# Editing a minibinder against an excisionase family DNA binding protein

Target sequence: MTNQPPSEIERLLITTDEAAQRLGIHRSTLYDLIRTNKLRTVKIGARRLVRVSALEEAITLLEEETAA

Starting minibinder, 94 residues: NPPPPSPRSLLRDLINAVAIILEQASKKGKKAGLQAIEDRRAFFRRRYGGDPALLRKAMSDMDKLEKLLIDAFNAPPDPEDPEEAAKAKKKKNQ

Predicted starting complex, target first:
Amino acid sequence: MTNQPPSEIERLLITTDEAAQRLGIHRSTLYDLIRTNKLRTVKIGARRLVRVSALEEAITLLEEETAA
Amino acid sequence: NPPPPSPRSLLRDLINAVAIILEQASKKGKKAGLQAIEDRRAFFRRRYGGDPALLRKAMSDMDKLEKLLIDAFNAPPDPEDPEEAAKAKKKKNQ
């Protein structure tokens, strides 16, 4: 349980749950993005983490693909 | 010459530290990741030792990253991650 403002680490690195929430998509869709190399991630042990810079690149890519 | 210590240089150094630490932890495991954190703590003490506020922020962020790594290594596999499901079926190395 935490109600502190995010640290710089939390601004730089998030979980796949949080990444899906920020993209507004289901976790299955998130894993499709990972599989198709549209979202870069890092595996640490059995868990996967997402650098926010990679998330921002994915958001920009998806916005450009849907801008019409 | 590196720029003088500042909040901006700290952010850049933290971004680089995260990248280095995650690569070591991902490719070489928990021990290597924790060692990379210790190497980065030494770097931050050396570069930011003259600015207690910046050093405190850097060390606090390394503490949080260390906890995040340890928690990740201790956590069970994510059943929704297809790669983990495939590894569980093919598990031949421990």
């Amino acid at each position: 349980m935490t109600n502190q403002p995010p640290s710089e680490i939390e601004r730089l690195l998030i979980t796949t749950d949080e990444a899906a929430q920020r993209l507004g998509i289901h976790r299955s869709t998130l894993y499709d993005l990972i599989r198709t190399n549209k979202l870069r991630t890092v595996k640490i042990g059995a868990r996967r983490l997402v650098r926010v810079s990679a998330l921002e690149e994915a958001i920009t890519l998806l916005e450009e693909e849907t801008a019409a | 010459n590196p720029p003088p210590p500042s909040p901006r240089s700290l952010l850049r150094d933290l971004i680089n530290a995260v990248a280095i630490i995650l690569e070591q932890a991902s490719k070489k495991g928990k021990k290597a990741g924790l060692q990379a954190i210790e190497d980065r703590r030494a770097f931050f003490r050396r570069r930011y030792g003259g600015d207690p506020a910046l050093l405190r922020k850097a060390m606090s962020d390394m503490d949080k990253l260390e906890k995040l790594l340890i928690d990740a290594f201790n956590a069970p596999p994510d059943p929704e991650d297809p790669e983990e499901a495939a590894k569980a079926k093919k598990k031949k190395n421990q």

## The site

The target, an excisionase family DNA binding protein, offers a site in three parts. A helix near its N terminus presents E8, I9, E10 and L12. Beside it, L13 and the strand residues V42, I44 and L49 form a hydrophobic patch bordered by R51. Farther along lies a basic surface made of R27, K43, R47 and R48, along with the aromatic Y31. The binder's helices 1 and 3 cover the first two parts, while the loop after helix 3 and the start of helix 4 meet the third.

All structures and outcomes here are computed predictions, untested by experiment. Each round edits the best design so far, and its edits are kept only if they improve on that design.

## Helices 1 and 3 against the target

Round 1 makes S26A/D61R. The binder's S26 hydrogen-bonds to the backbone of target K43, while D61 bonds to the backbone of target E8 and rests against E8 and I9. In the model, the pair renders the binder less sticky toward the target. A26 cannot make serine's bond, R61 shifts toward target I9 and E10, and binder L14, I15 and K64 lose contacts. The long arginine may unsettle this end of the interface, though the round cannot separate the edits.

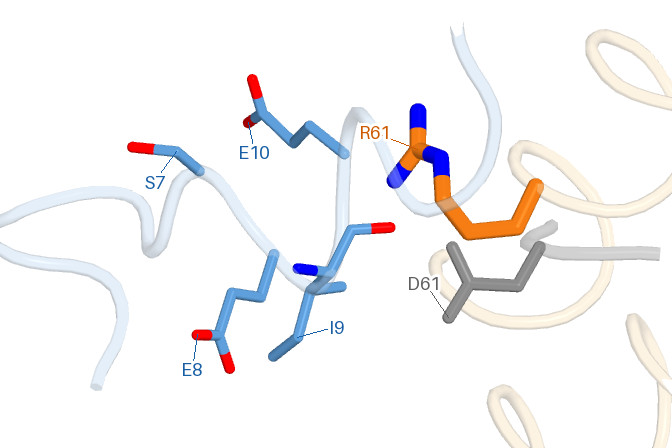
D61R near target S7, E8, I9 and E10, with the old side chain gray, the new one orange and target residues blue. In every panel, a dashed line is a polar contact in that particular model; the discussion ignores those that don't recur across predictions.

Round 2 tries L22F/E84P. The binder's L22 sits against target L13, V42, I44 and R51, and E84 forms a salt bridge with target K43. The modeled complex suggests that these edits greatly loosen binding. F22 trades R51 for L49, and P84 has a backbone hydrogen bond to K43 in place of the bridge. Either the bulky ring or the lost charge pair could be responsible.

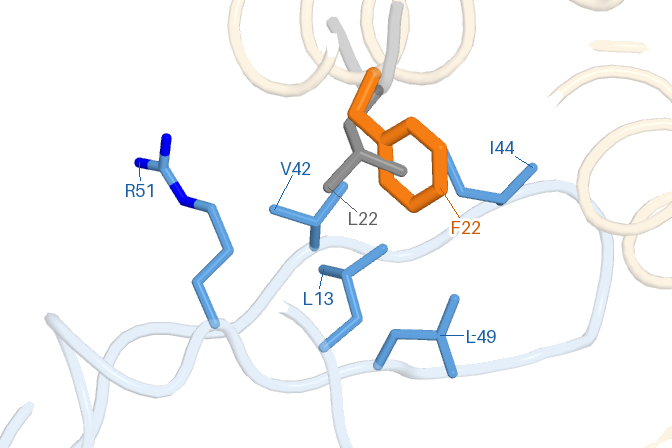
L22F among target L13, V42, I44, L49 and R51.

Round 3 makes D61N/K64V in helix 3, where D61 lies against target E8 and I9, and K64 touches target S7. With these edits, affinity will probably increase, so both are kept. N61 hydrogen-bonds to the backbones of E8 and I9 and to the E8 side chain. V64 meets target I9 and E10, and binder K57 now reaches E8. A neutral amide plausibly suits a neighboring glutamate better than an acid does, and valine offers I9 a nonpolar partner, but the gain belongs to the pair.

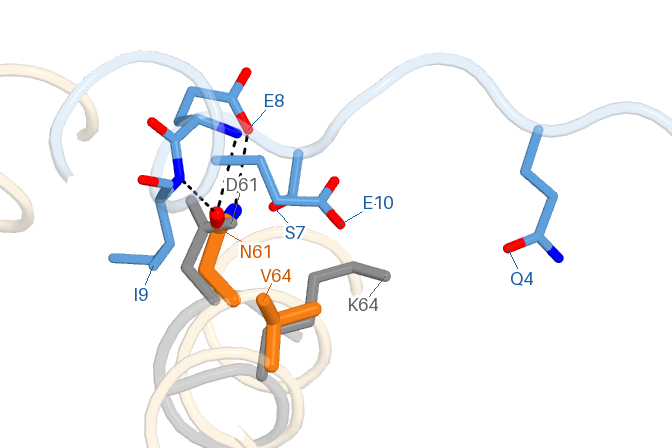
D61N/K64V beside target Q4, S7, E8, I9 and E10.

## The binder's loop and the basic surface

Round 4 tests S26R/E80A, replacing the serine bonded to target K43 and a loop glutamate that rests on target R27 and Y31. The binder is predicted to be no more or less sticky. R26 leans on target V42 without the hydrogen bond, and binder K57 and N61 lose contacts with target E8. A80 still touches R27 and Y31, hinting that this spot does not need an acid.

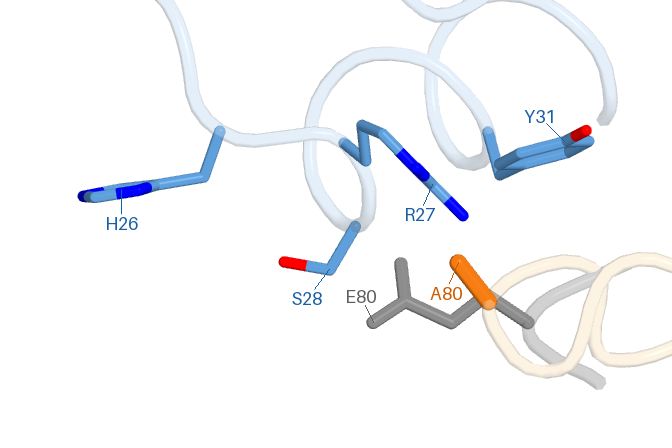
E80A near target H26, R27, S28 and Y31.

Round 5 makes E80L/K87F. E80 again starts against target R27 and Y31, while the binder's K87 sits near the like charge of target K43. The model suggests essentially unchanged binding. L80 keeps the same partners, and F87 finds no lasting contact. Removing the repulsion brings no evident benefit, perhaps because flexible lysines can already avoid each other.

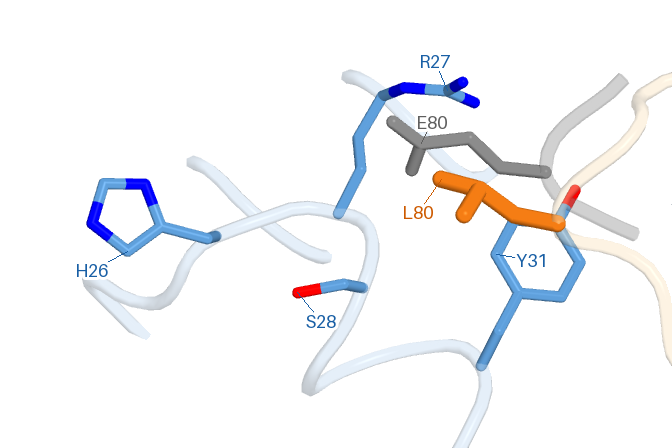
E80L near target H26, R27, S28 and Y31.

Round 6 tries I70T/E80Y. I70, in helix 3, has no steady partner on the target, and E80 rests on target R27 and Y31. Affinity is expected to rise, and both edits are carried forward. T70 also stays clear of the target, while Y80 adds target S28 to its contacts. A flat aromatic ring can lie against arginine and tyrosine, making Y80 the likelier contributor, although an indirect effect of T70 remains possible.

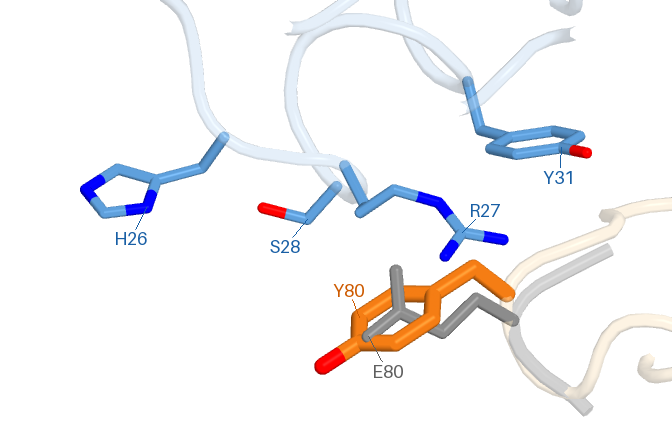
E80Y near target H26, R27, S28 and Y31.

Round 7 makes A72E/P82M. The binder's A72 touches target I44, and P82 touches target Y31. In the model, stickiness stays about the same. E72 keeps I44, reaches target L49 and forms a salt bridge with target R47, while M82 moves to target R35. However, binder D78 loses its hydrogen bond to Y31 and its contact with R47, and N61 loses a bond to target E8. Gains and losses may cancel.

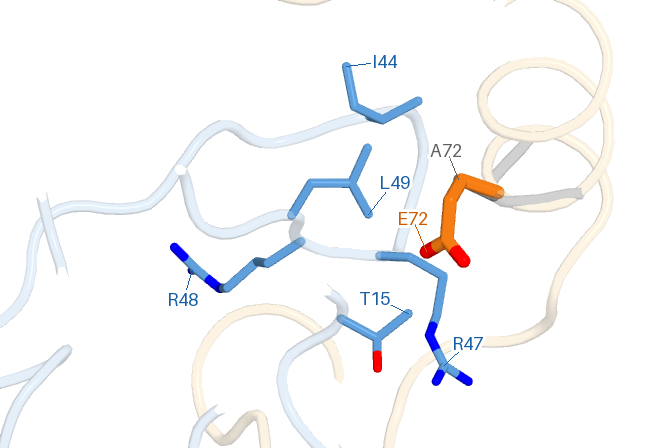
A72E among target T15, I44, R47, R48 and L49.

## The hydrophobic patch and the neighboring helix

Round 8 tests L22M/P77V. L22 now lies against target L13, V42 and R51, and the loop's P77 against target A46. The modeled complex suggests much looser binding. M22 touches target I44 and L49 but leaves R51, and V77 only grazes A46. Methionine may fill the patch less snugly than branched leucine, or the loop may miss proline's rigidity.

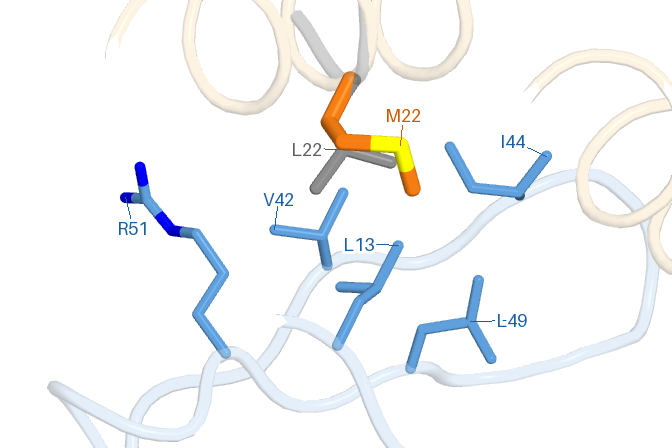
L22M among target L13, V42, I44, L49 and R51.

Round 9 makes L22K/L65V, changing the leucine on target L13, V42 and R51 and the one on target I9. Affinity will probably fall sharply. K22 loses L13 and brings a positive charge close to R51, while the shorter V65 no longer holds I9. Both edits give up hydrophobic contact, so either could be costly.

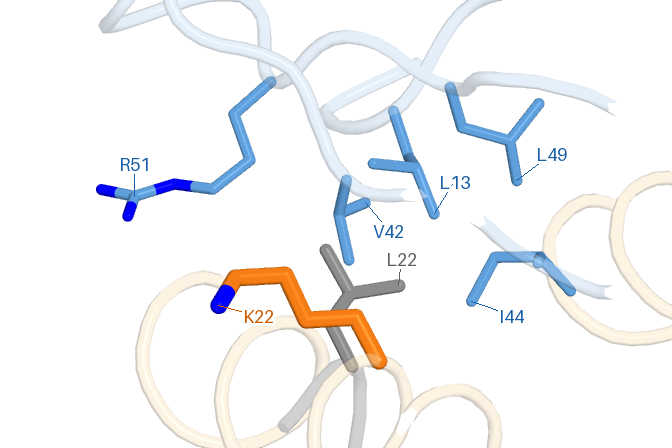
L22K among target L13, V42, I44, L49 and R51.

Round 10 tries S26A alone, at the serine bonded to the backbone of target K43. The predicted stickiness is about the same. A26 just brushes target V42, K43 and I44, so the hydrogen bond appears dispensable. This points to D61R as the likelier cause of the loss in round 1, although the surrounding design has since changed.

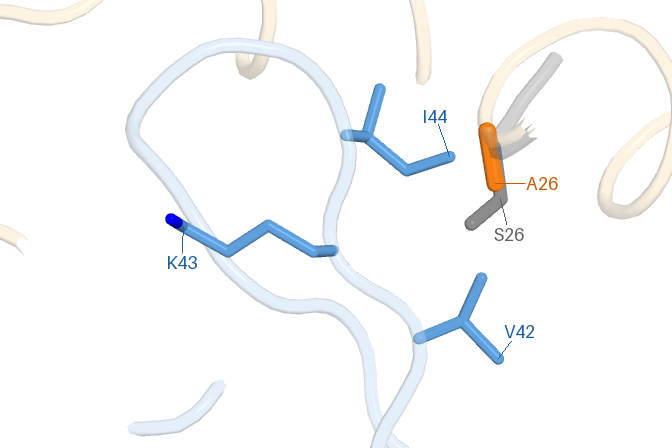
S26A beside target V42, K43 and I44.

Round 11 makes N61R/V64A. N61 hydrogen-bonds to target E8 and I9, and V64 touches target I9 and E10. The model suggests that this pair loosens binding. R61 forms a salt bridge with E8, but the backbone bonds vanish, as does binder K57's own bridge to E8. A64 retains only I9. The new charge pair seems to replace an existing one without making up for the close fit that is lost.

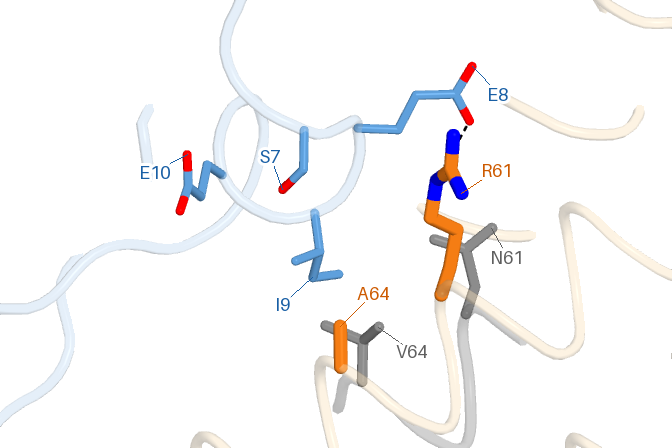
N61R/V64A beside target S7, E8, I9 and E10.

Round 12 tests L22W/P76E. L22 rests on target L13, V42 and R51, and the backbone of P76 hydrogen-bonds to target R47. Affinity is expected to drop steeply. The model cannot place the binder reliably, so there are no new contacts to interpret. Tryptophan may be too large for the patch, and replacing proline may relax the loop.

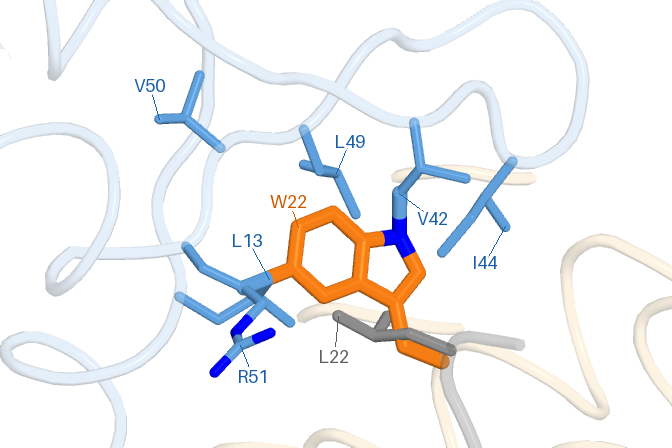
L22W with target L13, V42, I44, L49, V50 and R51.

## Helix 1 and the loop region

Round 13 makes V18D/D78I. The binder's V18 lightly touches target I9, L12, L13 and R51. D78 forms a salt bridge with target R27, hydrogen-bonds to target Y31 and contacts target R47. The binder is predicted to be far less sticky, and its position becomes uncertain. A charge lands beside nonpolar residues while a well-paired charge disappears, and either could explain the result.

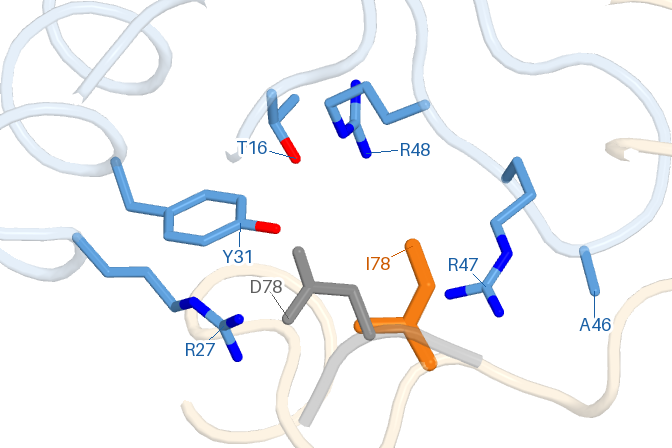
D78I with target T16, R27, Y31, A46, R47 and R48.

Round 14 tries L22D alone, at the leucine against target L13, V42 and R51. The model suggests drastically looser binding and yields no dependable arrangement of the complex. Here the effect belongs to position 22. Even with R51 nearby, a short acid probably pays too much for shedding water against a hydrophobic surface.

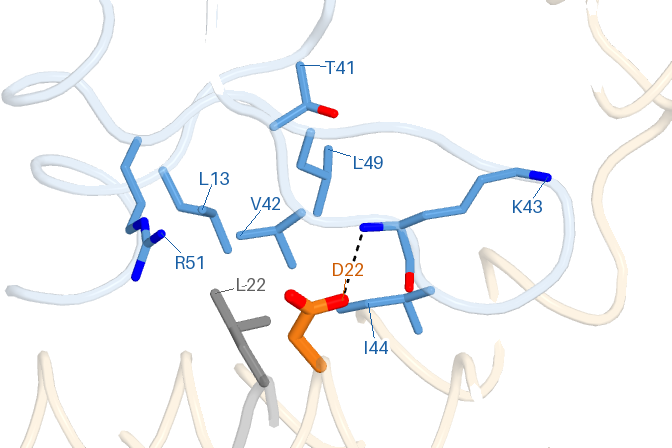
L22D with target L13, T41, V42, K43, I44, L49 and R51.

Round 15 makes A19P in helix 1, where the alanine only skims target R51. Affinity will probably increase, and the edit is kept. P19 now sits firmly against R51. Proline usually disturbs the middle of a helix, but here its ring may add useful surface against the arginine, or a small bend may improve the fit.

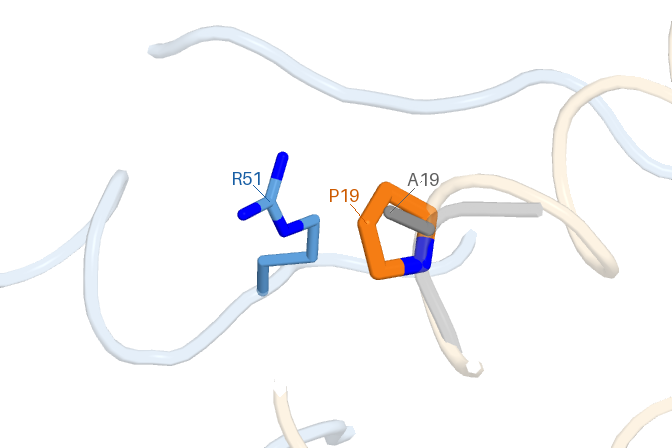
A19P beside target R51.

Round 16 tests L22H/D78A, replacing the leucine on target L13, V42 and R51 and the aspartate that engages target R27, Y31 and R47. The predicted stickiness falls greatly, with no trustworthy placement of the binder. Histidine's polar ring is probably a poor match for the patch, and alanine cannot make aspartate's polar bonds. Their shares of the loss are unknown.

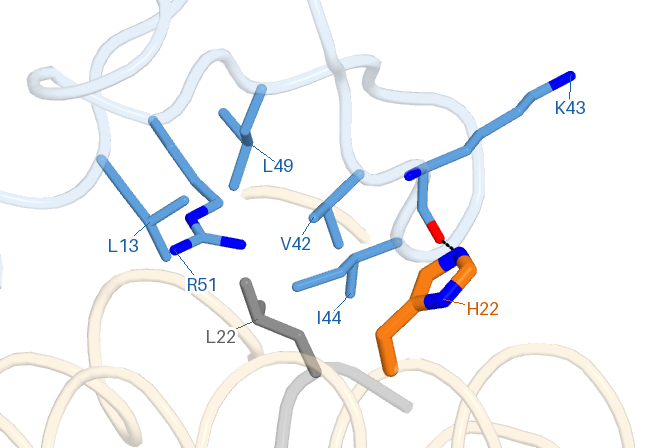
L22H with target L13, V42, K43, I44, L49 and R51.

Round 17 tries P77Q alone, at the loop proline resting on target A46. The modeled complex suggests looser binding. Q77 makes only glancing contact with target A46 and R47. As with valine in round 8, the contact with A46 fades, so proline likely supplies both a compact surface and a helpful loop shape.

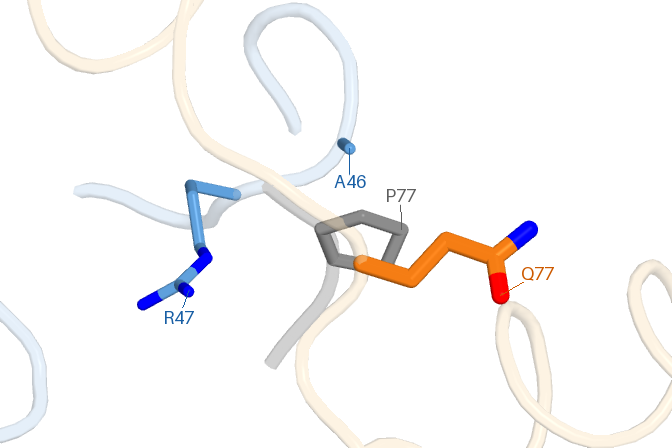
P77Q beside target A46 and R47.

Round 18 makes K87R, at the helix 4 lysine near target K43. Affinity will probably stay put. R87 has no persistent contact with the target, just like phenylalanine in round 5, so this position seems to lie outside the working interface.

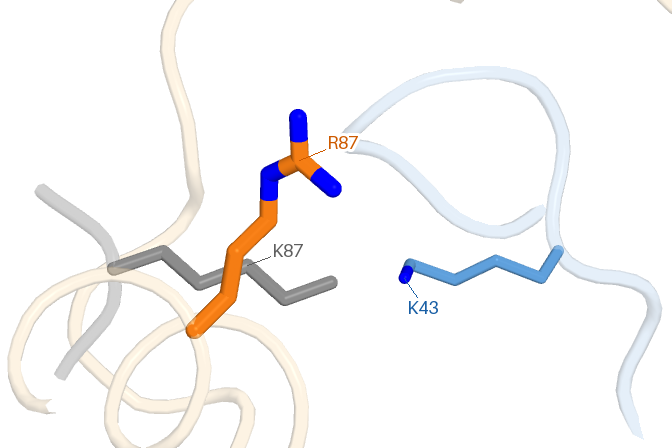
K87R near target K43.

Round 19 tests L69Y/D78E. The binder's L69 lies on target I44, and D78 engages target R27, Y31 and R47. In the model, the binder becomes far less sticky. Y69 still touches I44, and E78 keeps the R27 salt bridge but loses the hydrogen bond to Y31. Binder S26 also loses its bond to target K43. These modest changes do not fully explain so large a drop, though both longer side chains may strain the fit.

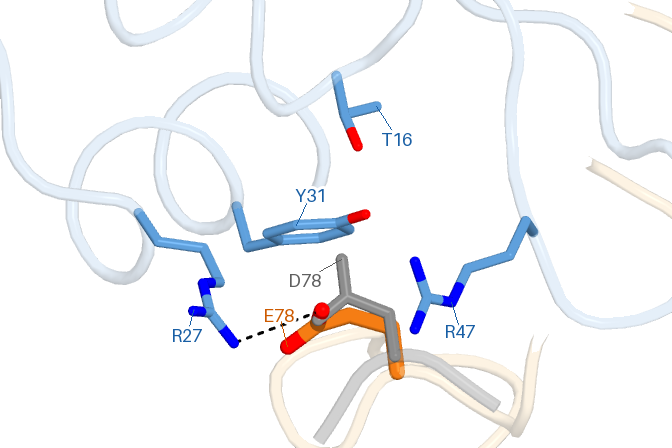
D78E among target T16, R27, Y31 and R47.

## What this target wants

The best design is the one from round 15, carrying A19P/D61N/K64V/I70T/E80Y. It is predicted to bind far better than the starting design, with a confidently modeled interface.

Final sequence: NPPPPSPRSLLRDLINAVPIILEQASKKGKKAGLQAIEDRRAFFRRRYGGDPALLRKAMSNMDVLEKLLTDAFNAPPDPYDPEEAAKAKKKKNQ

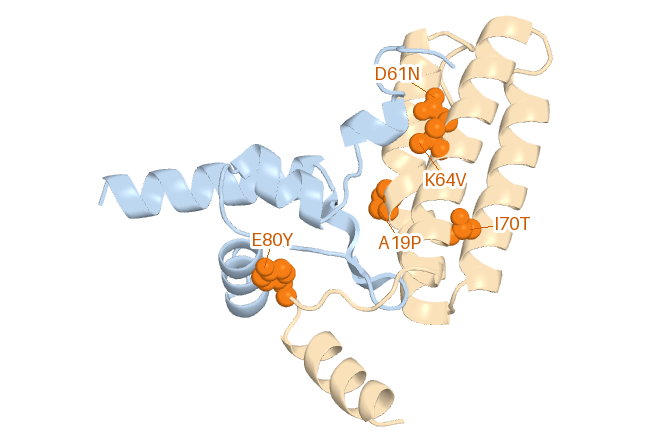
The whole final complex, with the target pale blue, the binder pale orange and side chains that differ from the start as orange spheres.

On the hydrophobic patch, the predictions favor leucine at binder position 22. Every design that replaces it, whether with an aromatic, flexible or charged residue, fares far worse, though only aspartate is tried alone. Proline at 19 is favored against target R51, and binder L68, L69, A72 and F73 provide nonpolar cover for target L13 and I44.

At the target's N-terminal helix, the predictions favor a short neutral amide at binder position 61 together with valine at 64, supported by K57 against target E8 and L65 against target I9. Arginine at 61 appears best avoided.

On the basic surface, they favor proline at binder position 77, aspartate at 78 to engage target R27 and Y31, and probably an aromatic ring at 80. The binder's acids D81, E83 and E84 pair with target R48 and K43, while positions 26 and 87 look tolerant. Across the site, the predictions favor preserving close packing over adding a salt bridge that displaces existing contacts.